Q: What is the target, and where does the binder sit? The starting binder is a nanobody, numbered sequentially rather than by an antibody scheme.

Target: MSRYNRYMSKLQSDTDCCFFCGSPRMLEWHHIFGAANKKNSEKYGLMVRLCHNCHNEPPHGVHHNAELMRSLRRHGQIVFEETHSREEFRKIFGRNYIEAD

Starting nanobody: EVQLVESGGGLVQPGGSLRLSCAASGFTFRHYWDSWVRQAPGKGLEWIGRINSYGFALYNPSLESLVTISRDNSKNTLYLQMNSLRAEDTATYYCARLEWDEDADRPVPVYWGQGTTVTVSS

The two are predicted to dock like this:
């Protein structure tokens, strides 16, 4: 089984294009909540497909653009809360991206 | 081919709120973005924000506290909610649909609406 197809996304039904720009090229999976929360992002489908440029390329890729990263994390929380409570989100991911901290 | 029609413009008092609509019809290739843009009299275009077909929205930072972009995919309609309106928000408001452009290596506006005019005045 190909490792390129083992993730799913609750945010994006067409994973053959970049979530940000629509490019069909050089697609990579992006964990919306990384580091300690990578497994939680995978478990709850808080994953998107991004082209290399939108994922990692300075200065506009999400890893080089804190405002874009925060906006994406806020959106991921909104999607999670369609089926879970805000309290569950806070327990699992450790903070709230929708309300001011 | 996609057609976009804005509505909801008109005269509003300073401090008021207004919701604009952009109704879309026609065929849309797989993944797209819709954008709100405005043009004040005698000025250039100012980007307000955009929303993709999945509901992810980004805003002009200078307007983010004043506007909200949303969409209702069952009605094929996007919305611009504007609050605390000021005289400088007087403008013609346009919606545009952006599609991936292979040559530009980015989304580009492909379809534009006709615009709806908002006047903020006492």
């Amino acid at each position: 089984m190909s490792r390129y197809n083992r993730y799913m996304s609750k945010l994006q039904s067409d994973t053959d294009c970049c979530f940000f720009c629509g490019s069909p090229r050089m697609l990579e999976w992006h964990h919306i909540f990384g580091a300690a929360n990578k497994k939680n992002s995978e478990k709850y489908g808080l994953m998107v497909r991004l082209c290399h440029n939108c994922h990692n390329e300075p200065p506009h890729g999400v890893h080089h653009n804190a405002e874009l990263m925060r906006s994406l994390r806020r959106h991921g929380q909104i999607v999670f809360e369609e089926t879970h409570s805000r309290e569950e989100f806070r327990k699992i991911f450790g903070r709230n991206y929708i309300e001011a901290d | 081919e996609v057609q976009l029609v804005e509505s909801g413009g008109g005269l509003v008092q300073p401090g008021g709120s207004l919701r604009l609509s952009c109704a879309a019809s026609g065929f849309t290739f797989r993944h797209y973005w819709d954008s709100w843009v405005r043009q004040a009299p005698g000025k250039g275009l100012e980007w307000i924000g955009r929303i993709n077909s999945y509901g992810f929205a980004l805003y002009n930072p200078s307007l983010e506290s004043l506007v909200t972009i949303s969409r209702d995919n069952s009605k094929n309609t996007l919305y611009l909610q504007m609050n605390s309106l000021r005289a400088e928000d007087t403008a013609t408001y346009y919606c545009a649909r952006l599609e991936w452009d292979e040559d530009a290596d980015r989304p580009v506006p492909v379809y534009w609406g006709q615009g709806t005019t908002v006047t903020v005045s006492s």

A: The target is an HNH domain-containing protein. Its site combines loop residues L11 to D14 and C17 to R25 with helical residues L68, S71, L72 and H75. Every structure and effect on binding here comes from computational prediction rather than measurement.

Q: Each round is compared with the parent, the best design so far. After F56→Y in CDR2, does predicted binding go down?

A: Yes, sharply. F56 rests against target F19, F20, L68, S71, L72 and H75, while the tyrosine variant has no reliable pose. This largely hydrophobic patch probably accommodates the added hydroxyl poorly.

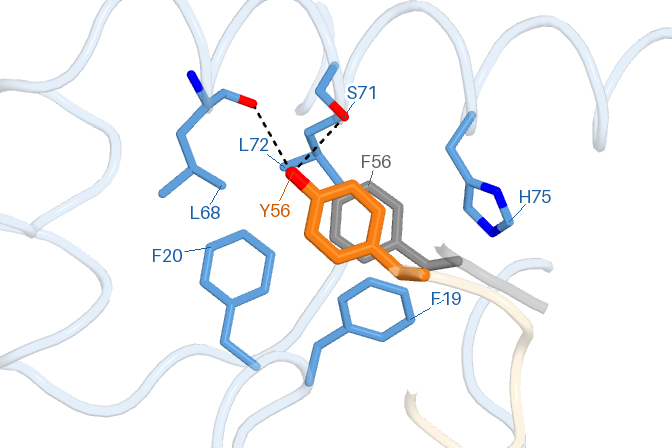
F56→Y beside target F19, F20, L68 and L72, with the old side chain gray, the new one orange and target residues blue. Here and below, any dashes link polar atoms that lie close in one sampled model; the discussion ignores those that don't recur across predictions.

Q: Is Y54→I in CDR2 favourable or unfavourable for binding?

A: Strongly unfavourable, as modelled. Y54 lies against target L11, Q12, S13 and F19 and hydrogen-bonds to the D14 backbone. With isoleucine, the nanobody cannot be placed confidently; a branched, nonpolar side chain may fit this partly polar loop badly.

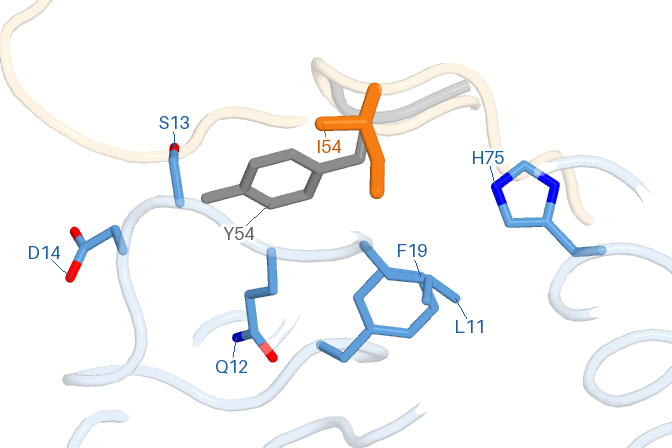
Y54→I with target L11 to D14 and F19.

Q: I need a binder at least as good as the parent. Does F56→I clear that bar?

A: No, it is predicted to fall far short, with no dependable pose. Isoleucine is still hydrophobic, so spanning the target's loop and helix seems to take the shape of the phenyl ring too.

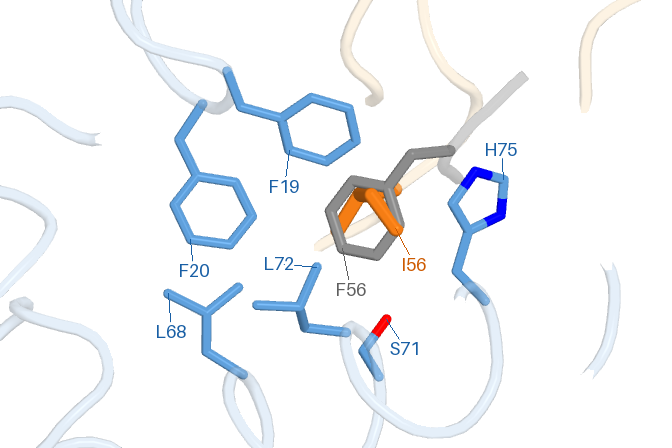
F56→I with target F19, F20, L68 and L72.

Q: Does R30→N in CDR1 weaken binding?

A: Yes, predicted binding drops. R30 has no consistent target contact in this parent, and asparagine only grazes target D14. The contacts do not explain the loss, though removing positive charge near an aspartate might matter.

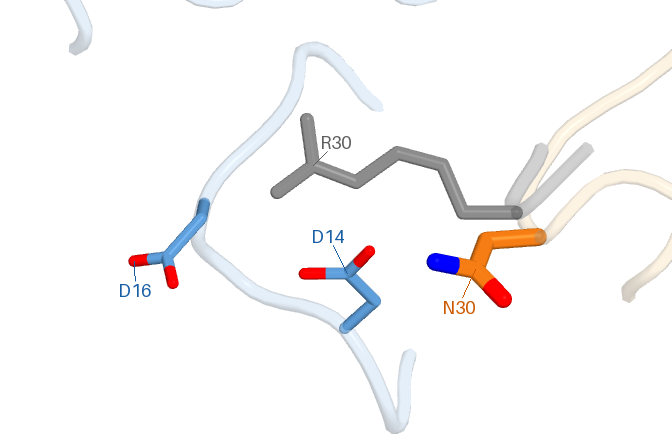
R30→N near target D14 and D16.

Q: Is N52→W in CDR2 favourable or unfavourable?

A: Very unfavourable in the prediction. N52 hydrogen-bonds to the backbone of target F19, and the variant's placement is uncertain. Tryptophan is probably too bulky for such a close approach.

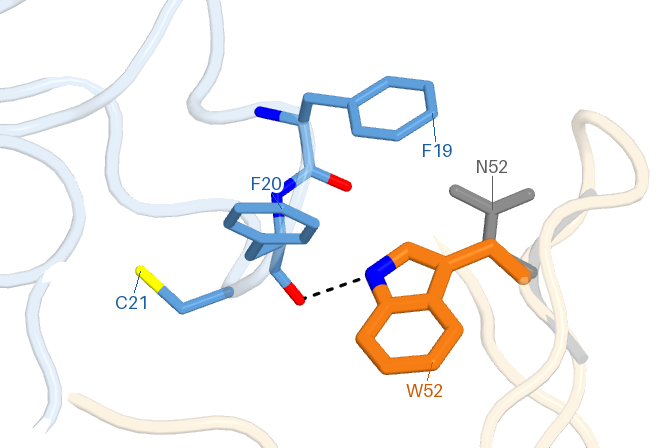
N52→W with target F19, F20 and C21.

Q: Does E102→K in CDR3 at least match the parent?

A: Yes, it is predicted to surpass it, and becomes the new parent. A salt bridge to target R25 gives way to two neighbouring positive charges, normally a penalty. However, binder W100 gains contact with R25, which may outweigh that cost.

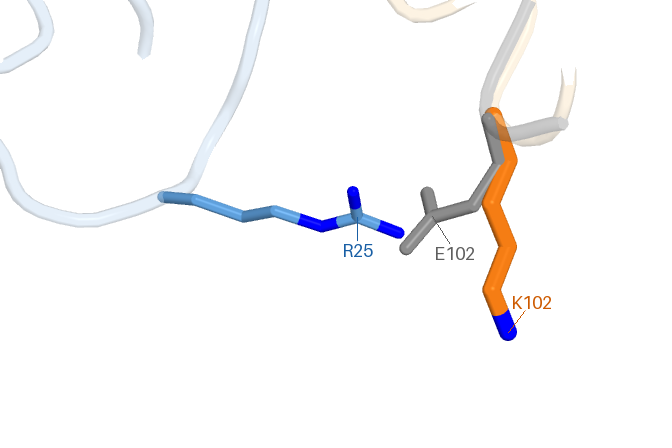
E102→K beside target R25.

Q: Does binding fall with N52→Y + W100→F, in CDR2 and CDR3?

A: Yes, predicted binding falls steeply, and no trustworthy pose emerges. In the parent, N52 bonds to the target backbone and W100 covers target C21 through R25. Either crowding at 52 or a smaller ring at 100 could be responsible.

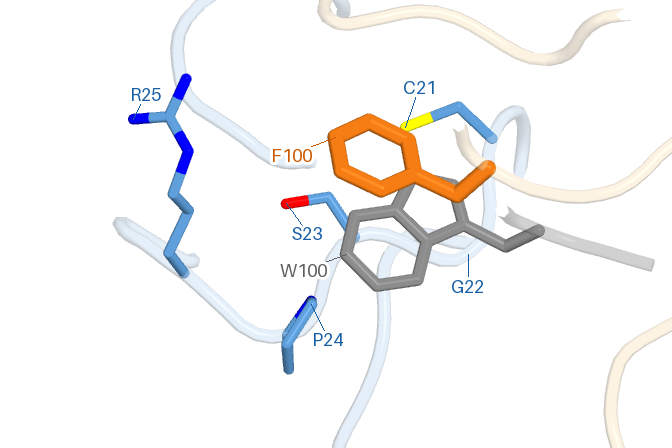
The W100→F mutation with target C21 to R25.

Q: Is G55→L + F56→Q, both in CDR2, favourable or unfavourable?

A: Heavily unfavourable, as computed, with the pose unresolved. G55 only brushes target H75, while F56 occupies the hydrophobic patch. Losing that ring fits the earlier results at 56, but leucine could also strain the binder's loop.

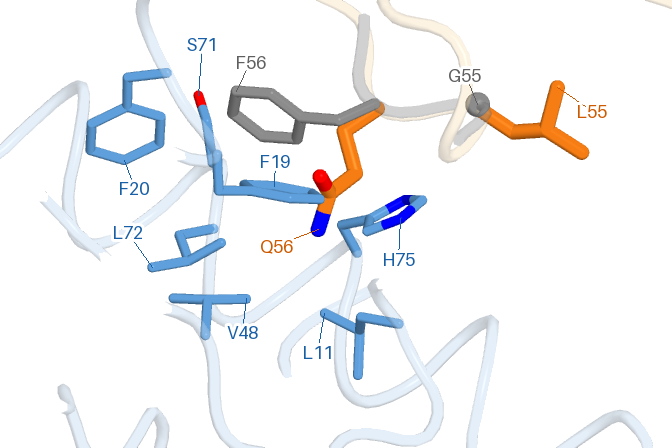
G55→L + F56→Q laid onto the parent's pose, with target F19, F20, L72 and H75.

Q: Is N52→V at least as good as the parent?

A: No, it is predicted to be far worse and has no convincing pose. Valine is close to asparagine in size, but its side chain cannot hydrogen-bond to target F19. This suggests that polarity matters here as well as size.

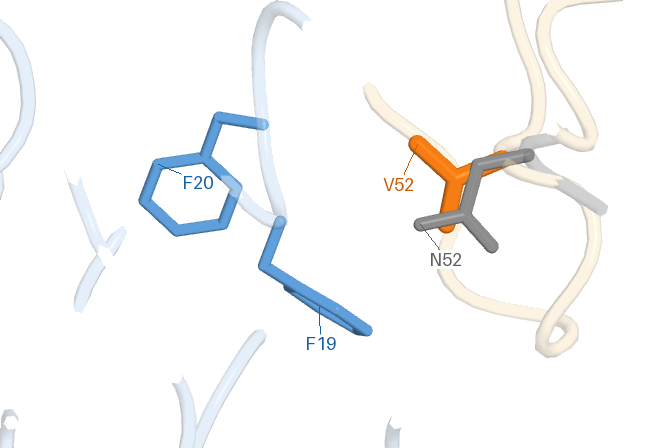
N52→V beside target F19 and F20.

Q: After N52→A + W100→V, does binding go down?

A: Yes, by a large predicted margin, with no reliable placement. The pair removes both the amide that bonds to target F19 and the ring covering target C21 to R25, so their effects cannot be separated.

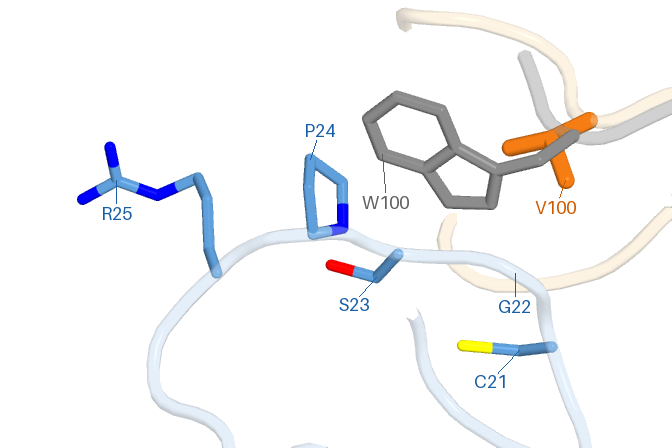
The W100→V mutation with target C21 to R25.

Q: Would H31→S in CDR1 be favourable or unfavourable?

A: Unfavourable, as modelled. In this parent, H31 hydrogen-bonds to target D14 and rests against D14 and C17; the shorter serine hardly reaches D14. Binder N52 gains packing with target F19, but binder R30 loses a salt bridge to D14, and binder W33 loses packing with target F20.

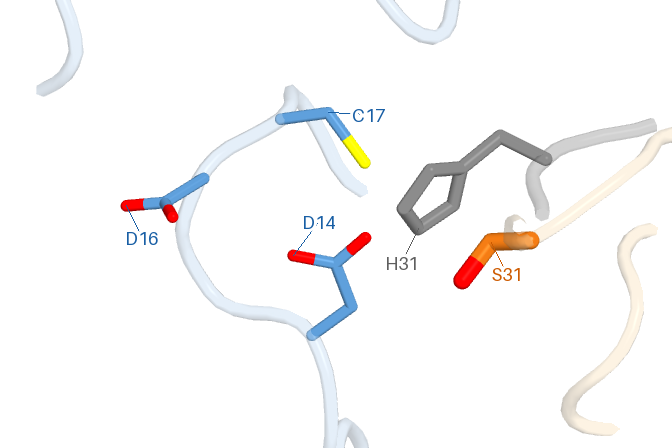
H31→S with target D14, D16 and C17.

Q: Does W33→F in CDR1 meet the parent's standard?

A: Yes, it exceeds it in the prediction and is carried forward with K102. Tryptophan contacts target F20 and bonds to its backbone; phenylalanine gives up the bond but lies against F20, C21 and G22. Binder N52 gains packing with target F19, while binder R30 loses its salt bridge. The smaller ring may settle more snugly on the loop.

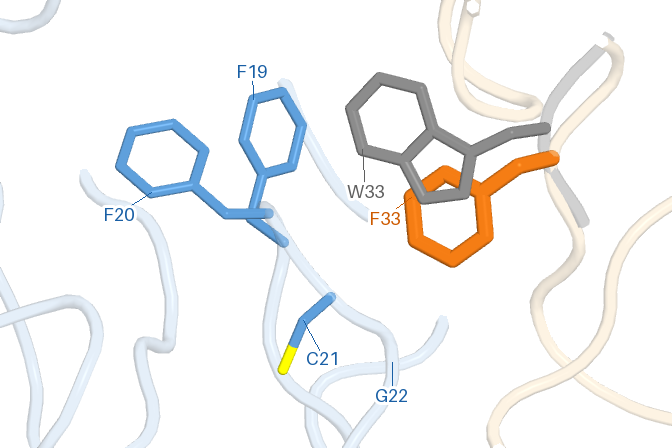
W33→F with target F19 to G22.

Q: Does H31→Y reduce binding?

A: No, predicted binding stays about level, and the parent is kept. H31 now contacts only target C17. Tyrosine retains that, reaches target G22 and bonds to the F19 backbone, yet these additions bring no clear benefit.

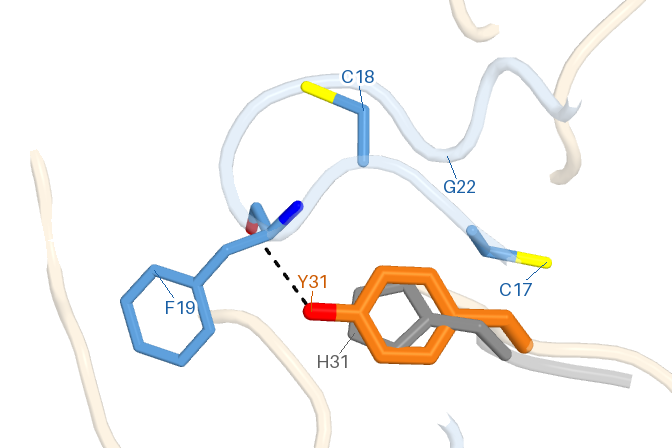
H31→Y with target C17, C18, F19 and G22.

Q: Is Y54→D favourable or unfavourable?

A: Neither; it looks neutral in the prediction, so Y54 stays. Aspartate keeps contact with target L11 and Q12, loses F19 and the D14 bond, and hydrogen-bonds to the backbone and side chain of S13. Given the isoleucine result, hydrogen bonding may matter more here than a ring.

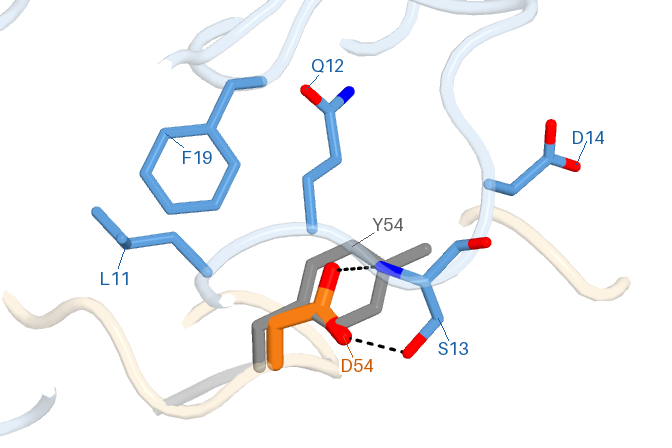
Y54→D with target L11 to D14 and F19.

Q: Does F33→A + K102→F hold up against the parent?

A: No, it is predicted to fall short. Alanine loses the ring's contacts with target F20 to G22, while position 102 trades a glancing touch on target R25 for packing against P24. Binder N52, W100 and P107 lose packing with target F19, R25 and C21, respectively. A gap at 33 is a plausible cause, but neither mutation is isolated.

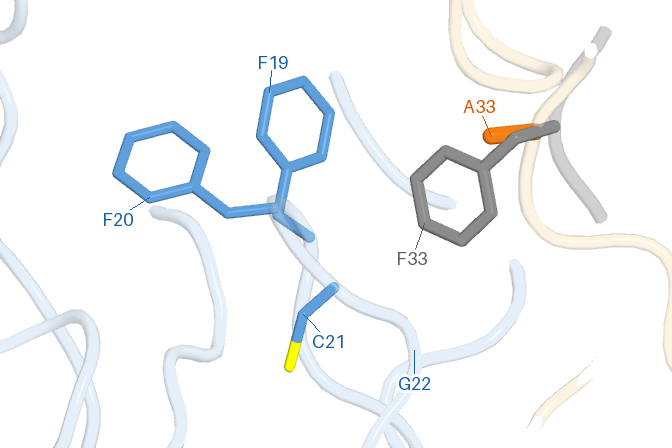
The F33→A mutation with target F19 to G22.

Q: Does binding decline with P107→W in CDR3?

A: Yes, the predicted decline is large. Both residues touch target C21, but the pose shifts, perhaps to make room for tryptophan. Binder F33 loses target G22, binder N52 loses packing with target F19, and binder R50 loses a hydrogen bond to the target F20 backbone.

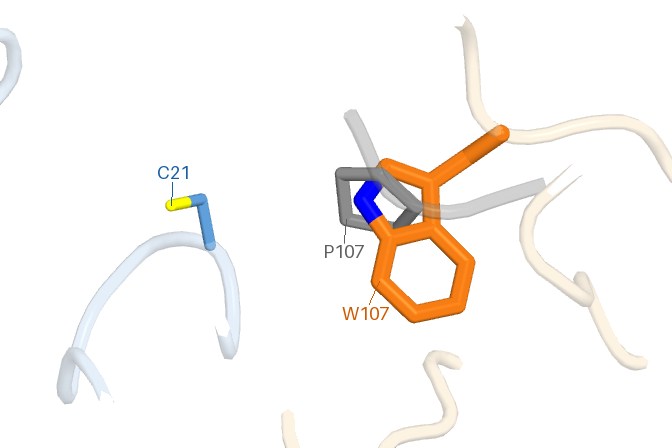
P107→W beside target C21.

Q: Is H31→S + P107→L favourable or unfavourable?

A: Favourable, as predicted, and the pair is carried forward. Position 31 moves its contact from target C17 to D14, and leucine keeps proline's contact with target C21. Binder Y54 gains a bond to the target S13 backbone, while binder W100 loses target R25. Serine alone does worse in an earlier parent, which hints that leucine helps, but leucine is never tried alone.

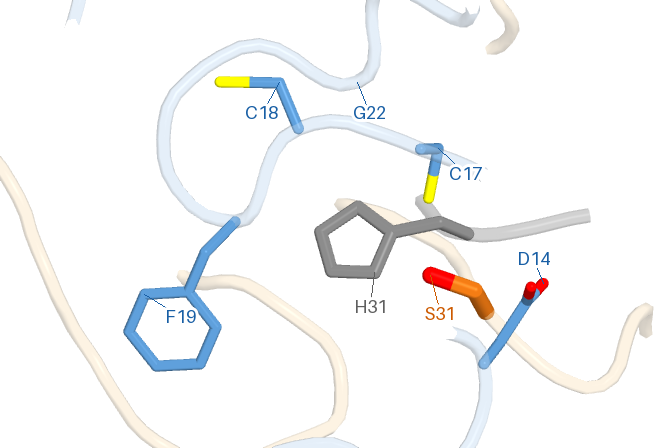
The H31→S mutation with target D14, C17 and F19.

Q: Which design ranks best overall?

A: The one carrying H31→S + W33→F + E102→K + P107→L. It is predicted to bind far better than the start, with a confidently modelled interface.

Its sequence: EVQLVESGGGLVQPGGSLRLSCAASGFTFRSYFDSWVRQAPGKGLEWIGRINSYGFALYNPSLESLVTISRDNSKNTLYLQMNSLRAEDTATYYCARLEWDKDADRLVPVYWGQGTTVTVSS

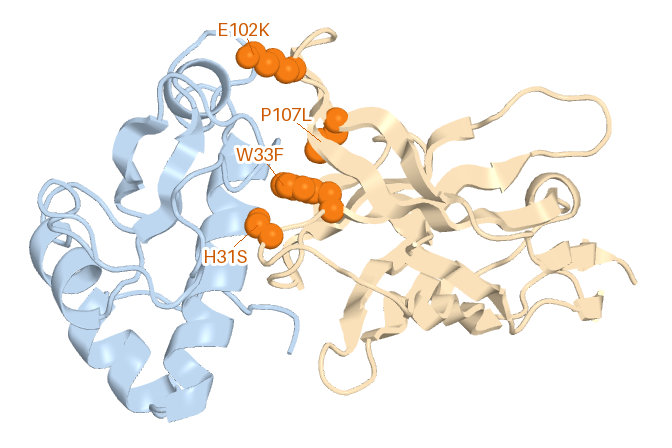
The whole final complex, with the target pale blue, the binder pale orange and side chains that differ from the start as orange spheres.

Q: What does this target want from a binder?

A: The predictions favour phenylalanine at binder position 56, between the target's loop and helix, and small, polar N52 against the target F19 backbone, with binder R50 bonding alongside. Position 54 appears to need a hydrogen-bonding side chain, with tyrosine and aspartate both serving.

Along target F20 to P24, they favour binder F33, W100 and a moderate-sized residue such as leucine at 107, although the evidence for W100 and L107 comes from paired mutations. Binder D105 supplies a salt bridge to target R25, yet lysine outranks glutamate at 102. The preference at 31 seems to depend on the rest of the design.

They argue against tyrosine or isoleucine at 56, tryptophan or valine at 52, isoleucine at 54, asparagine at 30 and tryptophan at 107.